An arginine on an exposed strand marked the middle of the binding site on the target, 50S ribosomal protein L35Ae from a Nitrososphaeria archaeon. The binder was an 80-residue minibinder. All structures and outcomes described here were computed, and remain plausible but untested predictions.

Target sequence: MAWLIGYVLSERFKRSGRSKKKKDYILDFPGVNDKETASLLVGREIEYRDNFVRVEGKIVRTHGVRGRVRARFTKPLPGGFWKGKVYLRVDKPVLEVAKYVEGSYQTV

Starting binder: HESEKERIKRLAFRVIDILEYLVDNDPEFDEDEYPEEVDEVFLMLAQAAMNADKQGLIDALNVLRSFAPGIYEKLMRALQ

Here is the predicted structure of the unmutated complex.
Amino acid sequence: MAWLIGYVLSERFKRSGRSKKKKDYILDFPGVNDKETASLLVGREIEYRDNFVRVEGKIVRTHGVRGRVRARFTKPLPGGFWKGKVYLRVDKPVLEVAKYVEGSYQTV
Amino acid sequence: HESEKERIKRLAFRVIDILEYLVDNDPEFDEDEYPEEVDEVFLMLAQAAMNADKQGLIDALNVLRSFAPGIYEKLMRALQ
Repeated sequence: MAWLIGYVLSERFKRSGRSKKKKDYILDFPGVNDKETASLLVGREIEYRDNFVRVEGKIVRTHGVRGRVRARFTKPLPGGFWKGKVYLRVDKPVLEVAKYVEGSYQTV
Repeated sequence: HESEKERIKRLAFRVIDILEYLVDNDPEFDEDEYPEEVDEVFLMLAQAAMNADKQGLIDALNVLRSFAPGIYEKLMRALQ
């Protein structure tokens, strides 16, 4: 079993007058550098991990044209989320992405 | 010399780009009313783009229209 490893870049909140009820997060997976490659990740389950917590989530859509993605997690990520990693399981479609991300995934 | 499949991919990616903008920025739309439906539309669009799937693109747009006709109309105008 192999995994892509990514990182949380930032939080995104709704722009309307609503309170900060739900957060999406912008993720970067090294080597995923365009919208077409990022589209392969949409709908896939992910897990944020740091030394203290593991939080499940899902990639909900691409974000922009430079290969970033937007994710939603089952609960808010802790402060300091830039220190954690996001794990995404590689299957055949995602393996095409992994070819662009040398050394960024773990083979089992 | 653009093939039909290349044209469908290009169109699908443009639809994705515009819809990302509209969902994030349209003050009349509240994604929290339809969170699963919005996620489904983006999944369908991503699959249509990757597969150059014209029918899949049409299906995604029809789903969007069913719960967010205002966004659908803005998207279609932006595609002109």

That arginine, R61, lay in a basic patch with the target's R12, R70 and R72, beside a helix bearing K35, E36, S39 and L40. The binder met this surface with two helices.

## Round 1: D24K

D24K was predicted to lower binding sharply relative to the starting design. The binder's D24, on helix 1, had formed salt bridges with the target's R61 and R70. The lysine variant could not be placed reliably, probably because it brought positive charge against those arginines.

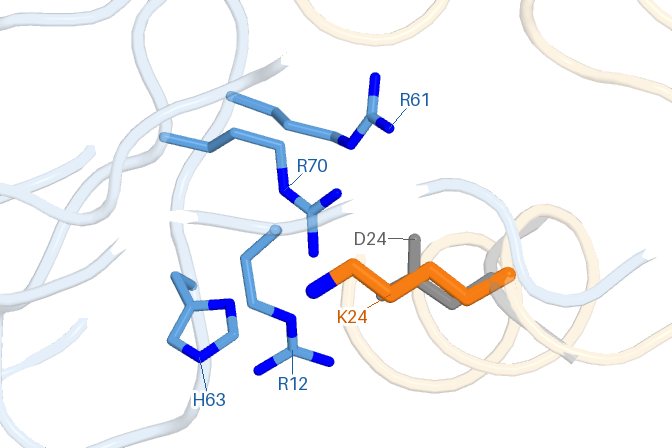
D24K overlaid on the earlier pose near target R12, R61 and R70, with the old side chain gray, the new one orange and target residues blue. In every panel, a dashed line is a polar contact in that particular model; only those that persist from model to model count as bonds in the text.

## Round 2: F13T

The F13T variant was expected to bind more weakly than the starting design. F13, on binder helix 1, had rested against the target's K35 and E36, and the variant's position was uncertain. Small, polar threonine may have covered too little of their aliphatic stems.

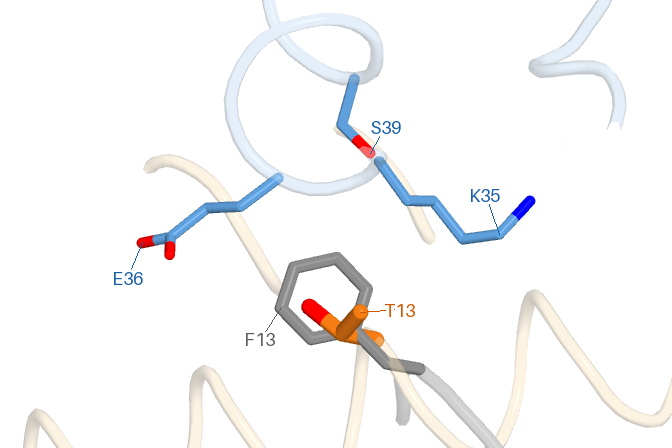
F13T beside target K35, E36 and S39.

## Round 3: E20L

The binder carrying E20L showed a predicted loss of affinity. E20, on helix 1, had made a salt bridge with the target's K35 and hydrogen bonds to T62 and the G64 backbone. A leucine side chain can supply neither interaction, which likely explained why no dependable complex emerged.

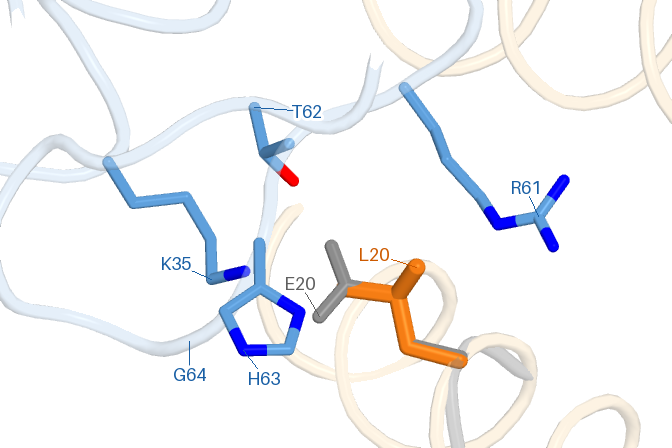
E20L overlaid on the earlier pose near target K35, T62 and G64.

## Round 4: F42L

Modelled binding under F42L was severely impaired. F42, on binder helix 2, had lain against the target's R61, and the leucine variant found no settled placement. A flat aromatic ring suits the long side chain and positive charge of arginine, so hydrophobicity alone was apparently insufficient.

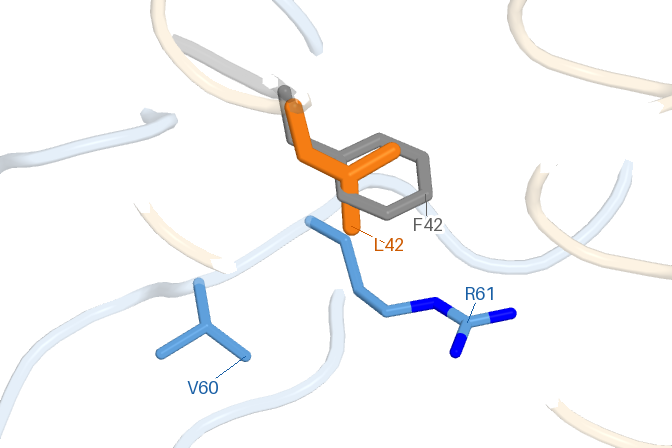
F42L beside target V60 and R61.

## Round 5: E20Q

Between E20Q and the starting design, the predicted advantage went to the starting design. Glutamine kept the length of the binder's glutamate and could still form hydrogen bonds, yet the binding mode became uncertain. This suggested that the negative charge facing the target's K35 mattered.

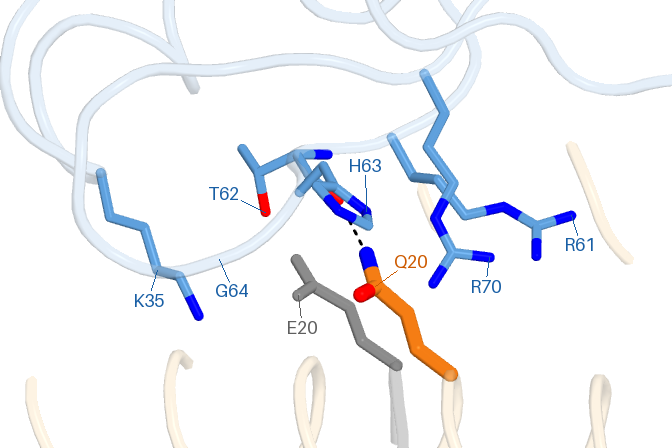
E20Q near target K35, T62 and G64.

## Round 6: D24N

With D24N, the binder was predicted to hold the target less firmly. Asparagine resembles aspartate but cannot form its salt bridges with the target's R61 and R70, and the complex was poorly defined. The penalty was smaller than with lysine, consistent with losing attraction without adding repulsion.

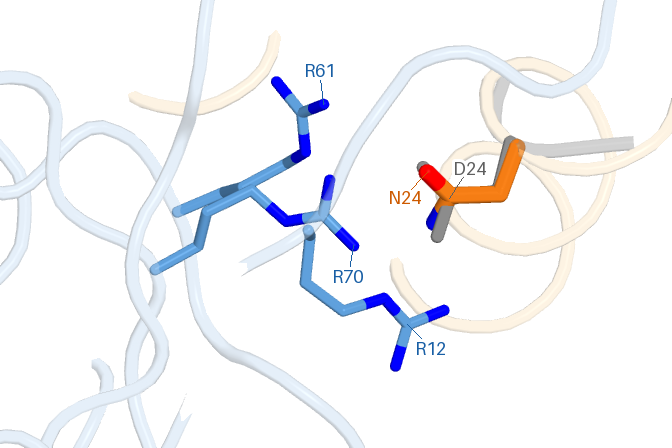
D24N overlaid on the earlier pose near target R12, R61 and R70.

## Round 7: N25G

For N25G, computed binding went down. N25, on binder helix 1, had no persistent contact with the target, so the contacts did not explain the loss of a reliable placement. Glycine may have loosened the helix beside the binder's D24.

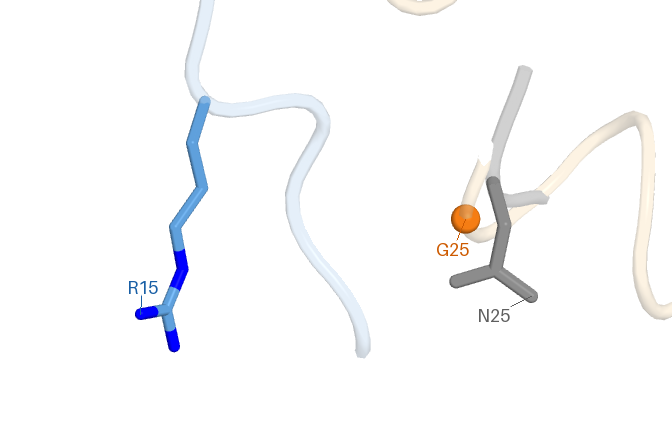
N25G near target R15.

## Round 8: F42E

One would expect the F42E variant to bind far more weakly than the starting design. Glutamate could in principle have paired with the target's R61, but no convincing arrangement was found. Opposite charge seemed a poor substitute for the ring that had covered this arginine.

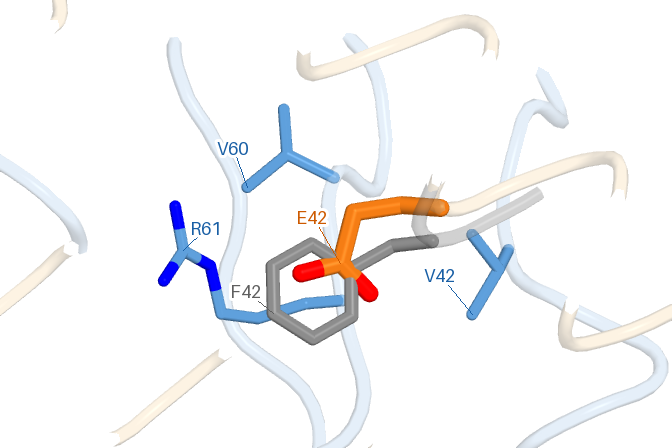
F42E near target V42, V60 and R61.

## Round 9: P35M

Compared with the starting design, the binder carrying P35M showed a predicted gain in affinity. Proline, on helix 2, had only grazed the target's K22, whereas methionine lay against R72. The binder's D32 also gained a salt bridge with the target's K14. The longer, flexible side chain probably helped by reaching the arginine's stem. This variant became the best design so far.

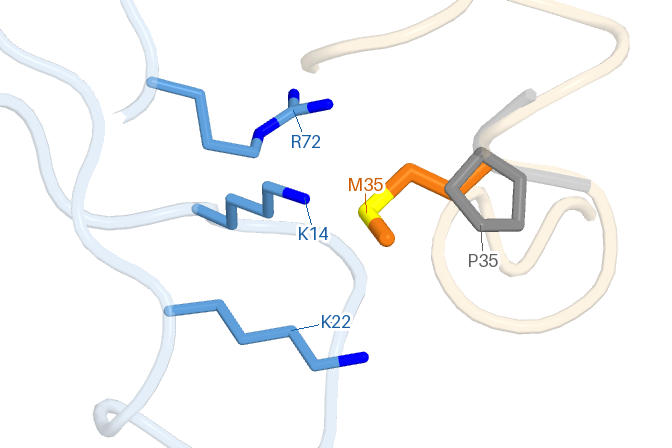
P35M among target K14, K22 and R72.

## Round 10: D17G

Binding under D17G was predicted to improve on the best design so far. D17, on binder helix 1, had packed against the target's K35 and formed a salt bridge with it, while glycine made only slight contact. Salt bridges from the binder's D30 and D32 to the target's R18 and K14, respectively, also disappeared. These losses did not account for the gain. The swap was carried forward with P35M.

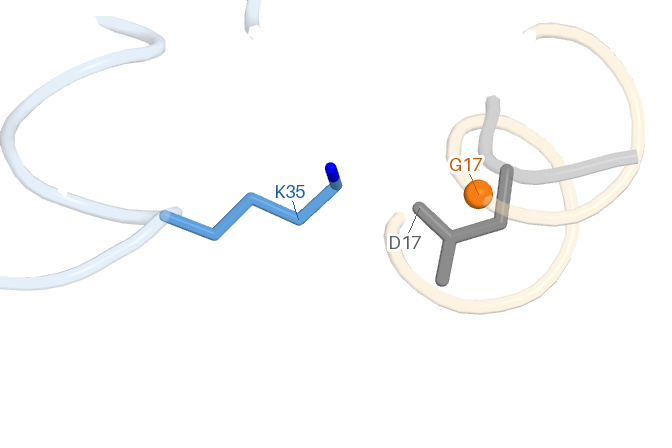
D17G beside target K35.

## Round 11: F42Y

Set against F42Y, the best design so far had a large predicted advantage. Tyrosine retained the ring that had met the target's R61, yet the variant could not be positioned with confidence. Together with the leucine and glutamate results, this implied a close fit for phenylalanine, with little tolerance even for an added hydroxyl.

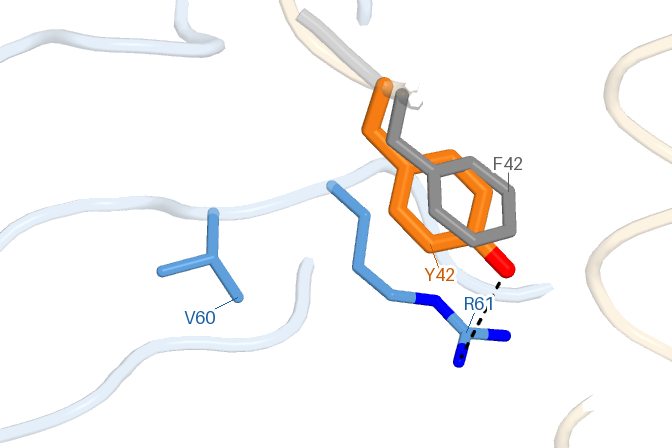
F42Y beside target V60 and R61.

## Round 12: D24Y

With D24Y, the modelled binder held the target much less firmly. In the best design so far, the binder's D24 bridged to the target's R12 and R70. Tyrosine removed the charge and added bulk, leaving the complex unresolved. All the swaps at this position pointed to a need for a compact acid.

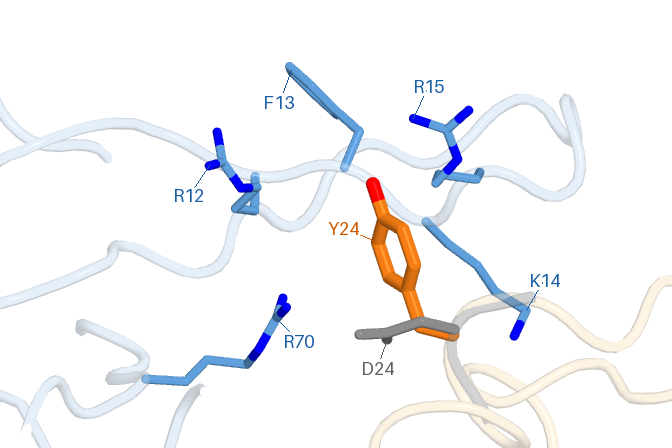
D24Y near target R12, K14, R15 and R70.

## Round 13: E20R

For E20R, predicted binding fell steeply. Arginine replaced the binder's acidic link to the target's K35, T62 and G64, and no trustworthy placement remained. It fared worse than leucine or glutamine had, plausibly because it also repelled K35.

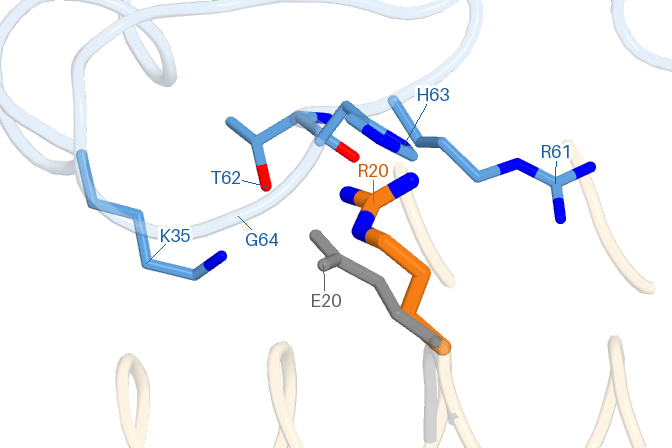
E20R overlaid on the earlier pose near target K35, T62 and G64.

## Round 14: F13L

The F13L variant was expected to bind more tightly than the best design so far. Leucine kept phenylalanine's contacts with the target's K35 and E36, and the binder's K9 now packed against E36 too. Given the threonine result, the position appeared to need a sizeable hydrophobic group, with leucine perhaps fitting more neatly than a ring. The swap joined P35M and D17G.

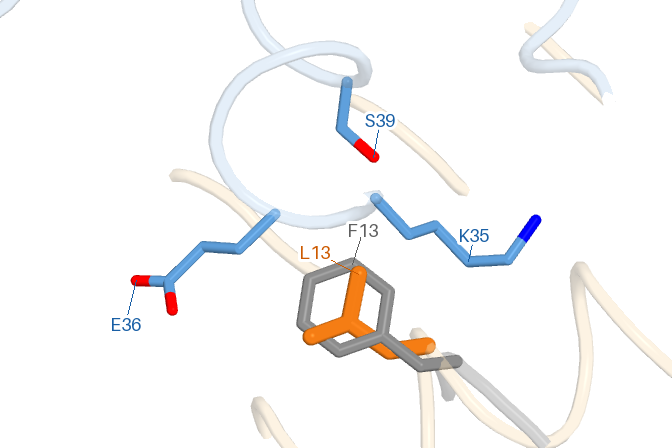
F13L beside target K35, E36 and S39.

## Round 15: K9H

In comparison to the best design so far, the binder carrying K9H showed a large predicted loss of affinity. Histidine, on helix 1, still touched the target's E36, but a hydrogen bond replaced lysine's salt bridge. The binder's A46 lost contact with the target's S39, while its D32 came to rest against K14. Shorter and mostly uncharged, histidine probably anchored this end of the interface less well.

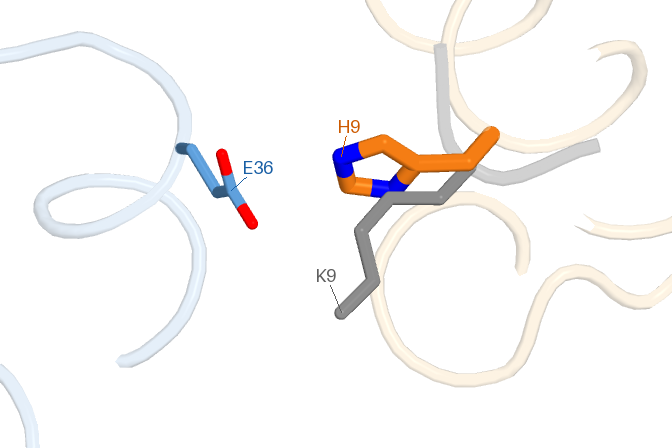
K9H beside target E36.

## Round 16: V38S

Computed binding under V38S was essentially preserved. Valine and serine alike, on binder helix 2, only brushed the target's R61, which suggested that the position contributed little. The swap was not retained.

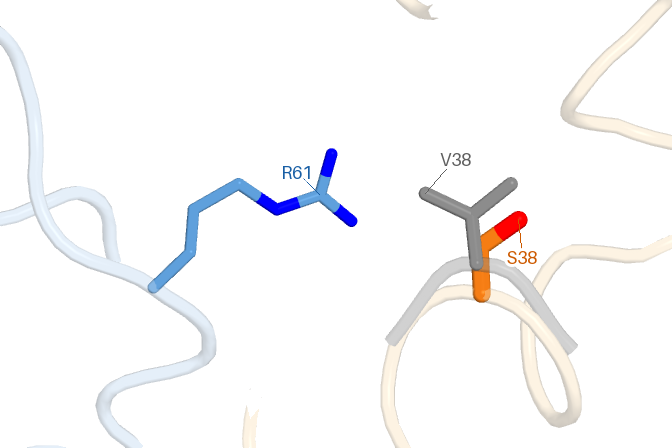
V38S near target R61.

## What the predictions favored

The best design overall carried F13L/D17G/P35M and was predicted to bind far better than the start, with a confidently modelled interface.

Final binder: HESEKERIKRLALRVIGILEYLVDNDPEFDEDEYMEEVDEVFLMLAQAAMNADKQGLIDALNVLRSFAPGIYEKLMRALQ

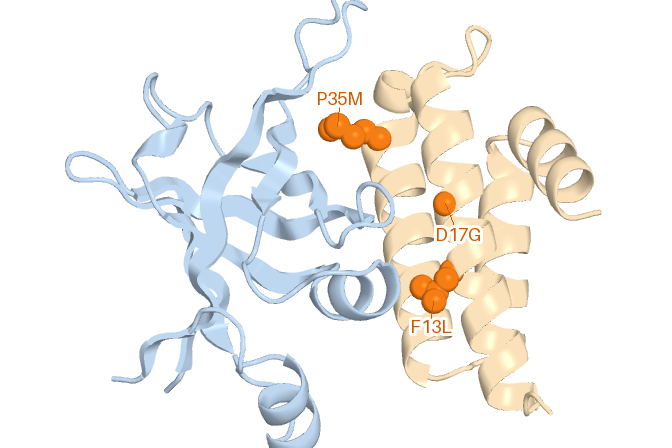
The final complex, with the target pale blue, the binder pale orange and the side chains that differ from the start as orange spheres.

The predictions favored complementary charges on binder helix 1: lysine at 9 for the target's E36, glutamate at 20 for K35, T62 and G64, and aspartate at 24 for R12 and R70. On helix 2, the binder's E31 paired with the target's R61 and R70, despite lying near the target's acidic D24, and D39 paired with R61 and R72. Neither E31 nor D39 was varied.

The models also favored nonpolar side chains against the target's long charged residues: leucine at 13 on K35 and E36, methionine at 35 on R72, and specifically phenylalanine at 42 on R61. The binder's L43, A46 and M50, also untested, covered the target's V42, S39 and L40. Glycine was preferred to aspartate at binder position 17, for unclear reasons, and position 38 accepted valine or serine.

The changes to avoid in the binder, by these predictions, were neutralizing or reversing the acids at 20 and 24, replacing F42, and introducing histidine at 9, threonine at 13 or glycine at 25.